Fitting a nanobody to Replication factor A protein 3

How can a binder grip a surface where acidic side chains lie beside hydrophobic ones and exposed backbone? Covering nonpolar groups is favorable, but polar groups that lose their water need new partners. A site of this kind on Replication factor A protein 3 from Sordariomycetes posed that problem for a nanobody. The structures and binding outcomes described here are all predictions, with no affinity measurements behind them.

Target sequence: MEPISTPRVSGRYIESYINKNVMIVGKVIQVRGTEALIDADGQISINLTAQEHLTPGNACQIIGKVNTDLSIKVLTSKDLGDNVDYNVVQSVVDATQQYREMFVFDN

Starting nanobody: QWQLVESGGGLVQAGGSLRLSCTASGFTVSEVGMGWYRQTAGNEREWVAFIARHGEPNYADSVKGRFTISRDNAKNTVYLQMNSLKPEDTAVYYCAAFSVRRGKSSWGQGTPVTVSS

Structure prediction before any mutation:
């Protein structure tokens, strides 16, 4: 069985995922109309629909498709509150990226 | 100030090859994502190829196997090697840089490519 998962990314990895679905956790910096800016080891623009409820200052989890300009078109979002350790978030992302490179791409 | 200058465009017969160059100034190409895009009159700009900061390339389906993006860090330049060219590859080709770290992008002026049958 090949695992089908949405890879966890951050700003340092997103460039490898053009046109792919990703999961990203970051701090909501601002929300303006149908666009949000998040900080997840870099500044990433999120193209929102009318269904997202993001709170500036809180963490969020975004699942979406990476556009060719490195913004993300949202599929789903989740508010993670204001008590998220972003260093732990990045460490998990780094670990899963090294694991995926070692086992998923070793063909 | 970030600047990108494309060169290498021109007229080529179908089946031929061209190499486009994109020389950057004001930033280091290995610190950003770099891409090639193309546009015909009256149409939206189409993505062609992208090279990540760490060097991994990605390609649009329409060019896979014919085009290769590469980078020369010593010359601060990104290349697009275009082989087996078809008339439908005729377009103005643009280089772009995207910095997630700074939330910035920059575009070149474009270099025209014409593929005649």
């Amino acid at each position: 069985m090949e695992p089908i998962s949405t890879p966890r990314v951050s700003g340092r990895y997103i460039e490898s995922y053009i046109n792919k679905n990703v999961m990203i956790v970051g701090k909501v910096i601002q929300v303006r109309g149908t666009e949000a800016l998040i900080d997840a080891d870099g500044q990433i623009s999120i193209n929102l629909t009318a269904q997202e409820h993001l709170t500036p200052g809180n963490a969020c989890q975004i699942i979406g498709k990476v556009n060719t300009d490195l913004s993300i078109k949202v599929l789903t979002s989740k508010d993670l509150g204001d008590n998220v350790d972003y260093n732990v978030v990045q460490s998990v992302v780094d670990a899963t990226q090294q694991y995926r490179e070692m086992f998923v791409f070793d063909n | 100030q970030w600047q990108l200058v494309e060169s290498g465009g021109g007229l080529v017969q179908a089946g031929g090859s061209l190499r486009l160059s994109c020389t950057a100034s004001g930033f280091t190409v290995s610190e950003v994502g770099m891409g090639w895009y193309r546009q015909t009159a009256g149409n939206e700009r189409e993505w062609v190829a992208f090279i990540a900061r760490h060097g991994e390339p990605n390609y649009a389906d329409s060019v896979k196997g014919r085009f290769t993006i590469s980078r020369d860090n010593a010359k601060n330049t990104v290349y697009l090697q275009m082989n087996s060219l078809k008339p439908e590859d005729t377009a103005v080709y643009y280089c772009a840089a995207f910095s997630v770290r700074r939330g910035k992008s920059s575009w070149g002026q474009g270099t025209p490519v014409t593929v005649s049958s």

Residues are numbered sequentially along each chain, not by an antibody scheme. At the start, the binder's CDR2 loop gathered around target Glu15, its CDR3 loop reached Gln43, Asp69 and Leu70, and its framework residues Tyr37 and Trp47 met target Thr68. Each step made one replacement in the current lead, the best design up to that point, and was judged against it.

Step 1. R102S replaced a CDR3 arginine that only grazed target Gln43. The variant was a better predicted binder and became the current lead. Ser102 was just as peripheral, but binder Val100 gained packing on target Ile14 and Glu15, while both it and binder Phe98 lost packing on target Leu70. The benefit may have come indirectly, from the loop settling differently.

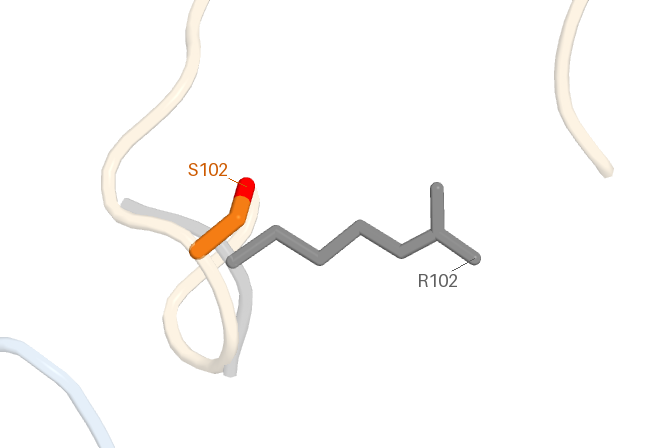
The R102S replacement, with the old side chain gray and the new one orange; target residues, blue in close-ups, are too distant to appear here. Only one of the repeated predictions is pictured each time, with dashes for its possible hydrogen bonds; some don't hold up in repeat predictions, and the text doesn't count them.

Step 2. G33S added a side chain to a CDR1 glycine whose backbone hydrogen-bonded to target Glu15. It was predicted to destabilize the complex greatly and was dropped. No reliable binding arrangement emerged. In this sequence, serine may have disturbed the backbone's close approach to the glutamate.

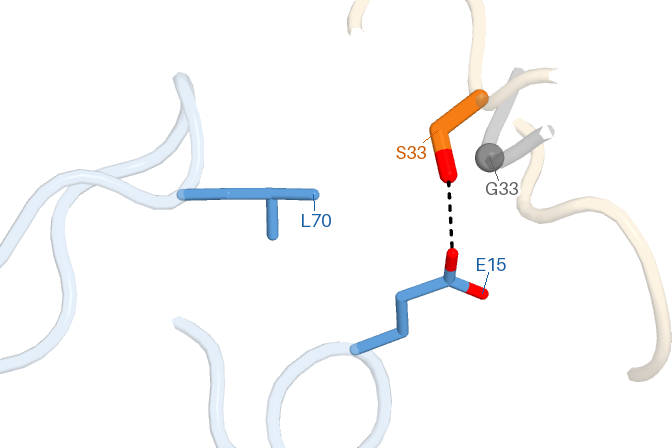
G33S beside target Glu15 and Leu70.

Step 3. S105K put lysine in place of a CDR3 serine that had no lasting contact with the target. This replacement was predicted to stabilize the complex and was kept. Lys105 packed against target Asp69 and formed a salt bridge with it. The long, positive side chain probably reached a carboxylate that serine could not.

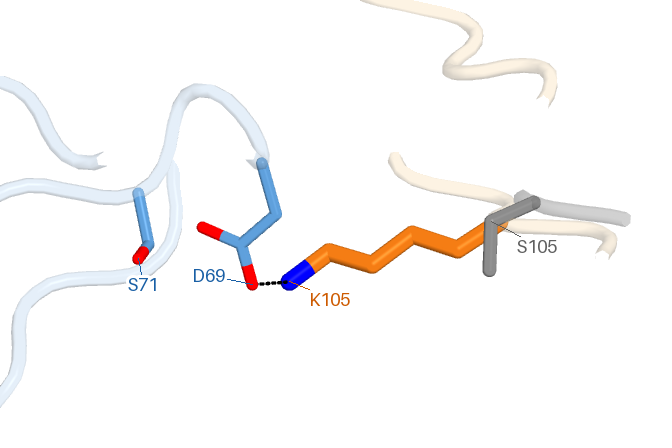
S105K with target Asp69 and Ser71.

Step 4. P57T replaced a CDR2 proline that made no consistent target contact. The result, a better predicted binder, became the current lead. Thr57 did not engage the target either, and binder Gly33 lost its backbone hydrogen bond to target Glu15. These contacts did not explain the gain.

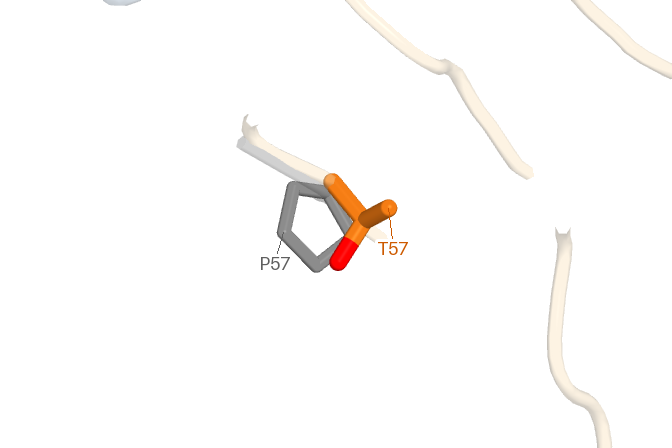
P57T, with no target residue near enough to draw.

Step 5. R53K exchanged one positive residue for another in CDR2. Arg53 hydrogen-bonded to the backbone of target Gly11 and held Glu15 through packing, a salt bridge and a hydrogen bond from its own backbone. Lysine gave a far poorer predicted binder, so arginine stayed. Only the backbone bond to Glu15 survived. Charge alone was apparently insufficient: arginine's broad guanidinium group can serve neighboring acceptors in a way that lysine's single amine often cannot.

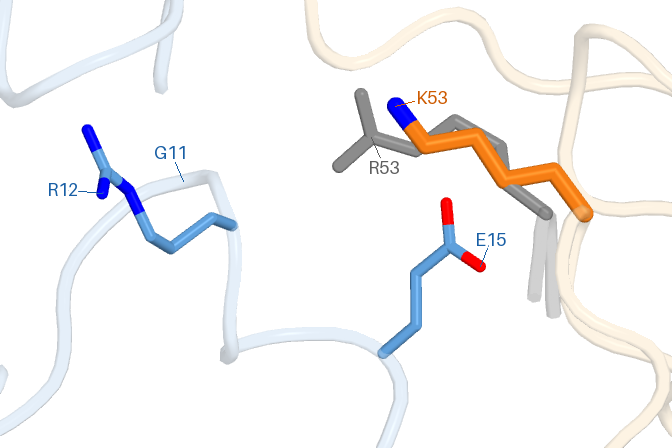
R53K near target Gly11, Arg12 and Glu15.

Step 6. F50I removed a CDR2 aromatic ring that rested against target Glu15, Ile18 and Leu70. It was predicted to destabilize the complex severely and was discarded. The variant could not be placed on the target with confidence. Isoleucine is also hydrophobic, so the ring's size and flat shape probably mattered.

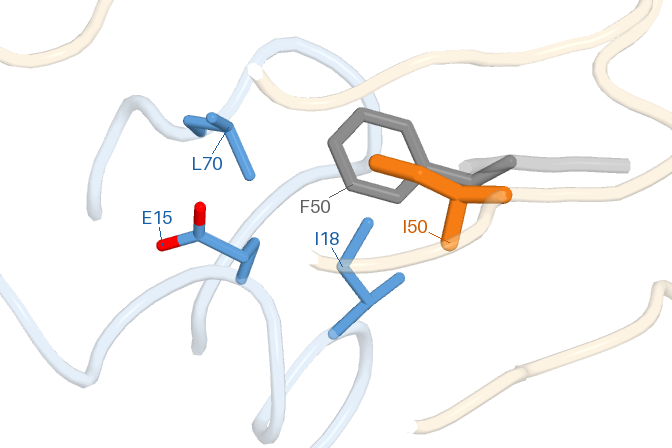
F50I with target Glu15, Ile18 and Leu70.

Step 7. F50V tried valine in place of the same ring, facing the same target residues. This too was a much poorer predicted binder, and Phe50 remained. Again there was no dependable pose. Both replacements branch close to the backbone, and probably neither could span the patch formed by target Ile18 and Leu70.

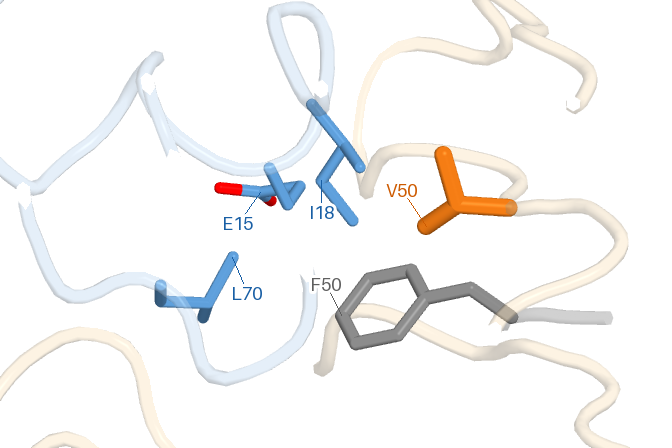
F50V with target Glu15, Ile18 and Leu70.

Step 8. G33N introduced asparagine at binder Gly33, which by now only brushed target Glu15. A large destabilization of the complex was predicted, and the current lead stood. The bound structure was uncertain, but the amide side chain may have been too bulky for the space beside the glutamate.

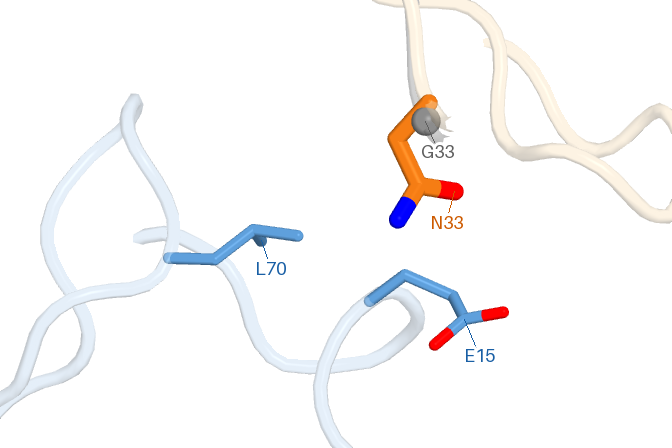
G33N beside target Glu15 and Leu70.

Step 9. G33S put serine at the same glycine, still in slight contact with target Glu15, in a lead that had acquired Lys105 and Thr57 since step 2. This time it was predicted to stabilize the complex and was carried forward. Ser33 hydrogen-bonded to Glu15. Elsewhere, binder Tyr37 moved its hydrogen bond from the backbone of target Thr68 to the side chain, and binder Trp47 lost packing on target Ile18. Binder Phe98, which had regained contact with target Leu70, lost it again. With glycine's backbone bond already gone, a small hydroxyl may have supplied a missing partner where earlier it disturbed an existing one. The same replacement thus had opposite outcomes in two backgrounds.

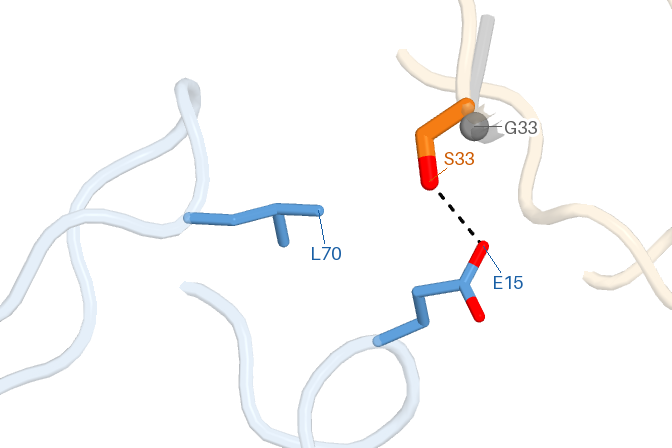
G33S in the later lead, beside target Glu15 and Leu70.

Step 10. V100T swapped a methyl for a hydroxyl in CDR3, where Val100 packed against target Gly11 and Glu15 and shared a backbone-to-backbone hydrogen bond with Gln43. The variant was a poorer predicted binder and was set aside. Thr100 kept the backbone bond but packed against target Ile44 instead. Because the two side chains are similar in shape, the likely cost was partly burying a hydroxyl without a partner.

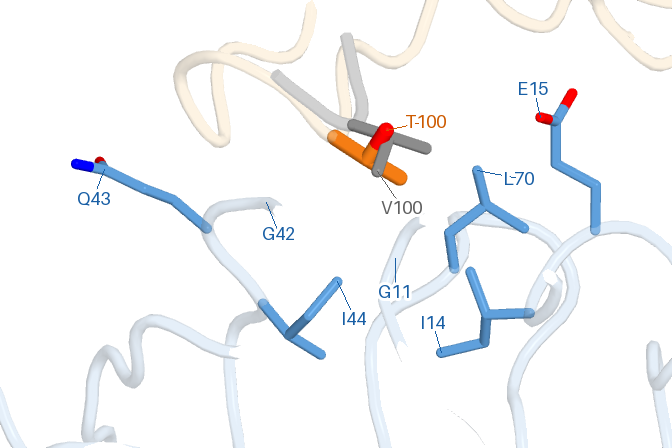
V100T among target Gly11, Ile14, Glu15, Gly42, Gln43, Ile44 and Leu70.

Step 11. K105Q neutralized the binder lysine that packed and formed a salt bridge with target Asp69. It was predicted to destabilize the complex sharply, so lysine was retained. Gln105 hardly reached Asp69. Binder Ser33 and Trp47 gained packing on target Glu15 and Ile18, respectively, and binder Tyr37 returned to the backbone of target Thr68. These adjustments apparently could not make up for the lost charge pair.

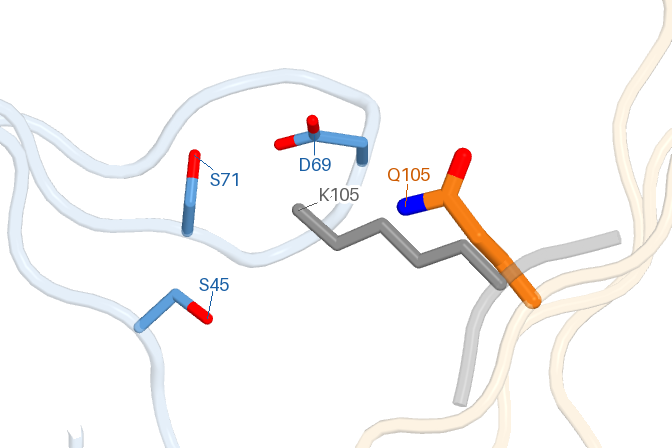
K105Q with target Ser45, Asp69 and Ser71.

Step 12. V100K placed a long, charged side chain where binder valine met target Gly11, Glu15 and Gln43. A far poorer predicted binder resulted, and valine stayed. No trustworthy pose was found. Despite the nearby glutamate, lysine may have been unable to position its amine where it could be paired or hydrated.

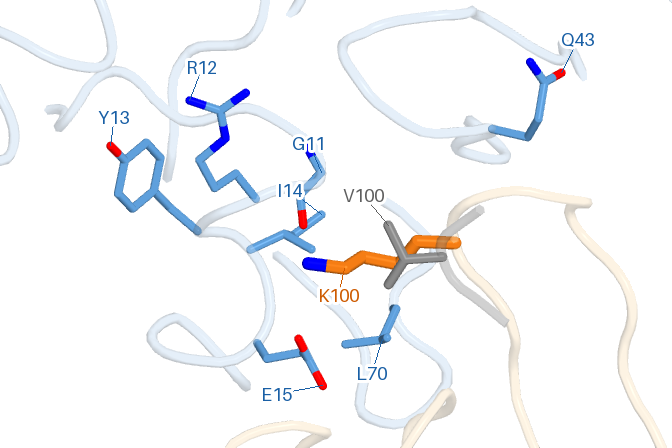
V100K overlaid on the current lead's pose, among target residues including Gly11, Arg12, Glu15 and Gln43.

Step 13. V100Y brought an aromatic ring to the same position, against target Gly11 and Glu15. Predicted binding was essentially unchanged, and the current lead kept valine. Tyr100 preserved the backbone bond to target Gln43 and packed against Gly11, Arg12 and Asp41. Binder Arg53 shifted its hydrogen bond from the backbone of target Gly11 to that of Arg12, binder Phe98 regained target Leu70, and binder Glu56 lost packing on target Ser16. The gains and losses seemed to balance, suggesting that bulk alone was no obstacle here.

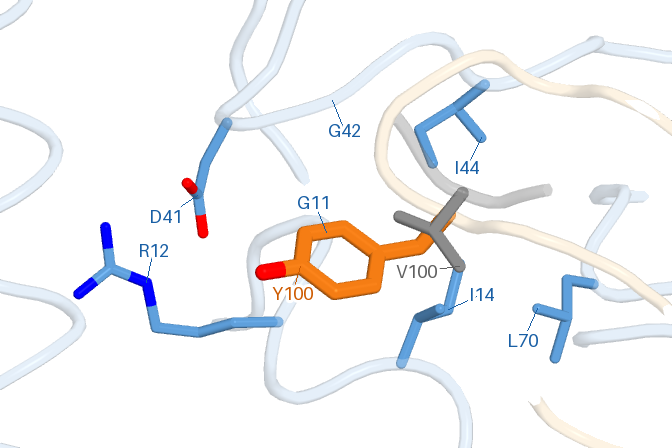
V100Y among target residues including Gly11, Arg12, Asp41 and Gly42.

Step 14. H54A trimmed a CDR2 histidine that lightly touched target Glu15 and Ser16. The variant was neither a better nor a poorer predicted binder and was not adopted. Ala54 made no persistent contact, which suggested that the histidine ring had contributed little.

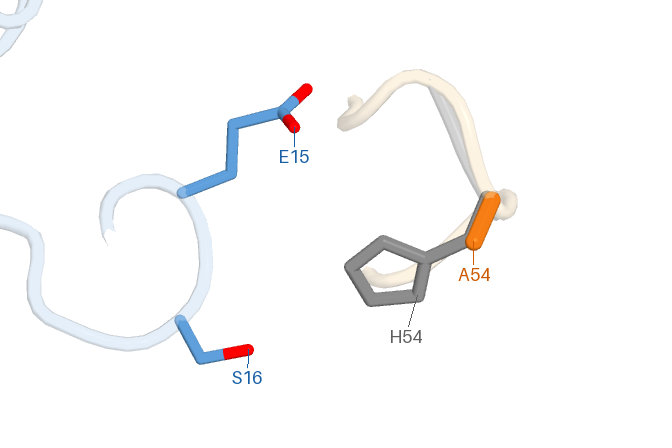
H54A near target Glu15 and Ser16.

Step 15. V100R substituted arginine for the binder valine lying against target Gly11 and Glu15 and bonded to Gln43. It was predicted to destabilize the complex greatly and was not kept. As with lysine, the binding arrangement was unresolved. Since tyrosine had been tolerated, a flexible, positive side chain was a likelier cause than size.

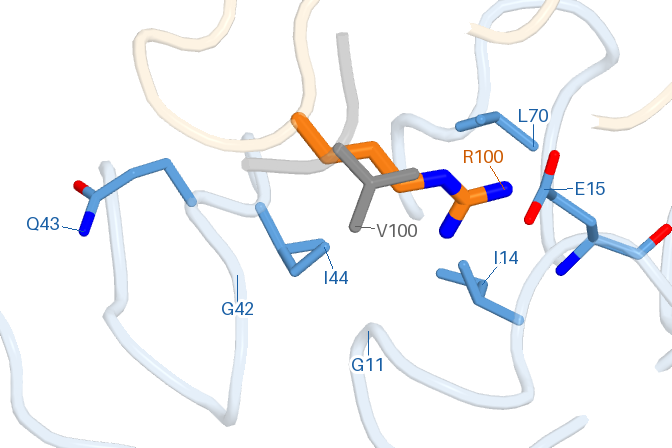
V100R overlaid on the current lead's pose, among target residues including Gly11, Glu15, Gln43 and Ile44.

Step 16. K105F put a nonpolar ring in place of the binder lysine paired with target Asp69. The variant was a much poorer predicted binder and was rejected. It yielded no convincing pose. Phenylalanine cannot form a salt bridge, so this result, like glutamine's, pointed to the importance of charge here.

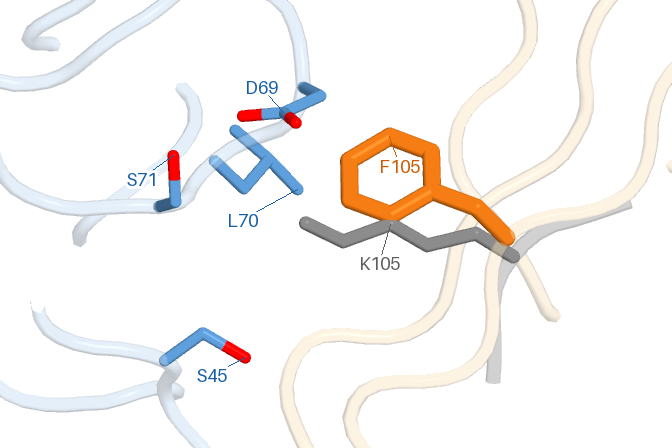
K105F overlaid on the current lead's pose, with target Ser45, Asp69, Leu70 and Ser71.

The best design overall was the lead from step 9, carrying G33S, P57T, R102S and S105K. It was a far better predicted binder than the starting nanobody, and its interface was modelled with confidence.

Final nanobody: QWQLVESGGGLVQAGGSLRLSCTASGFTVSEVSMGWYRQTAGNEREWVAFIARHGETNYADSVKGRFTISRDNAKNTVYLQMNSLKPEDTAVYYCAAFSVRSGKKSWGQGTPVTVSS

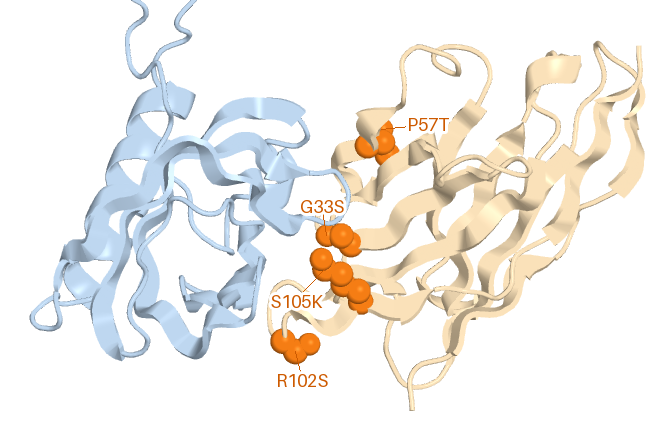
The whole final complex, with the target pale blue, the binder pale orange and the side chains that differ from the start as orange spheres.

The predictions favored a binder that gave each of two target acids a well-placed positive partner: arginine at 53 for Glu15 and the nearby Gly11 backbone, and lysine at 105 for Asp69. They favored phenylalanine at binder position 50 over target Ile18 and Leu70, and an uncharged, largely nonpolar residue at 100, valine or tyrosine, with its backbone bonded to target Gln43. Serine at 33 added a hydrogen bond to Glu15, but helped only once Lys105 and Thr57 were present. Binder Ser102 and Thr57 were favored despite little or no direct contact, while Tyr37, Trp47, Ala52, Glu56 and Phe98 lined the interface but were never varied.

The changes to avoid, by these predictions, were lysine at 53, smaller branched residues at 50, threonine or a positive charge at 100, loss of the charge at 105, and asparagine at 33. Even conservative replacements could be costly, so this site appeared to reward the exact reach and shape of a side chain as well as its chemical class.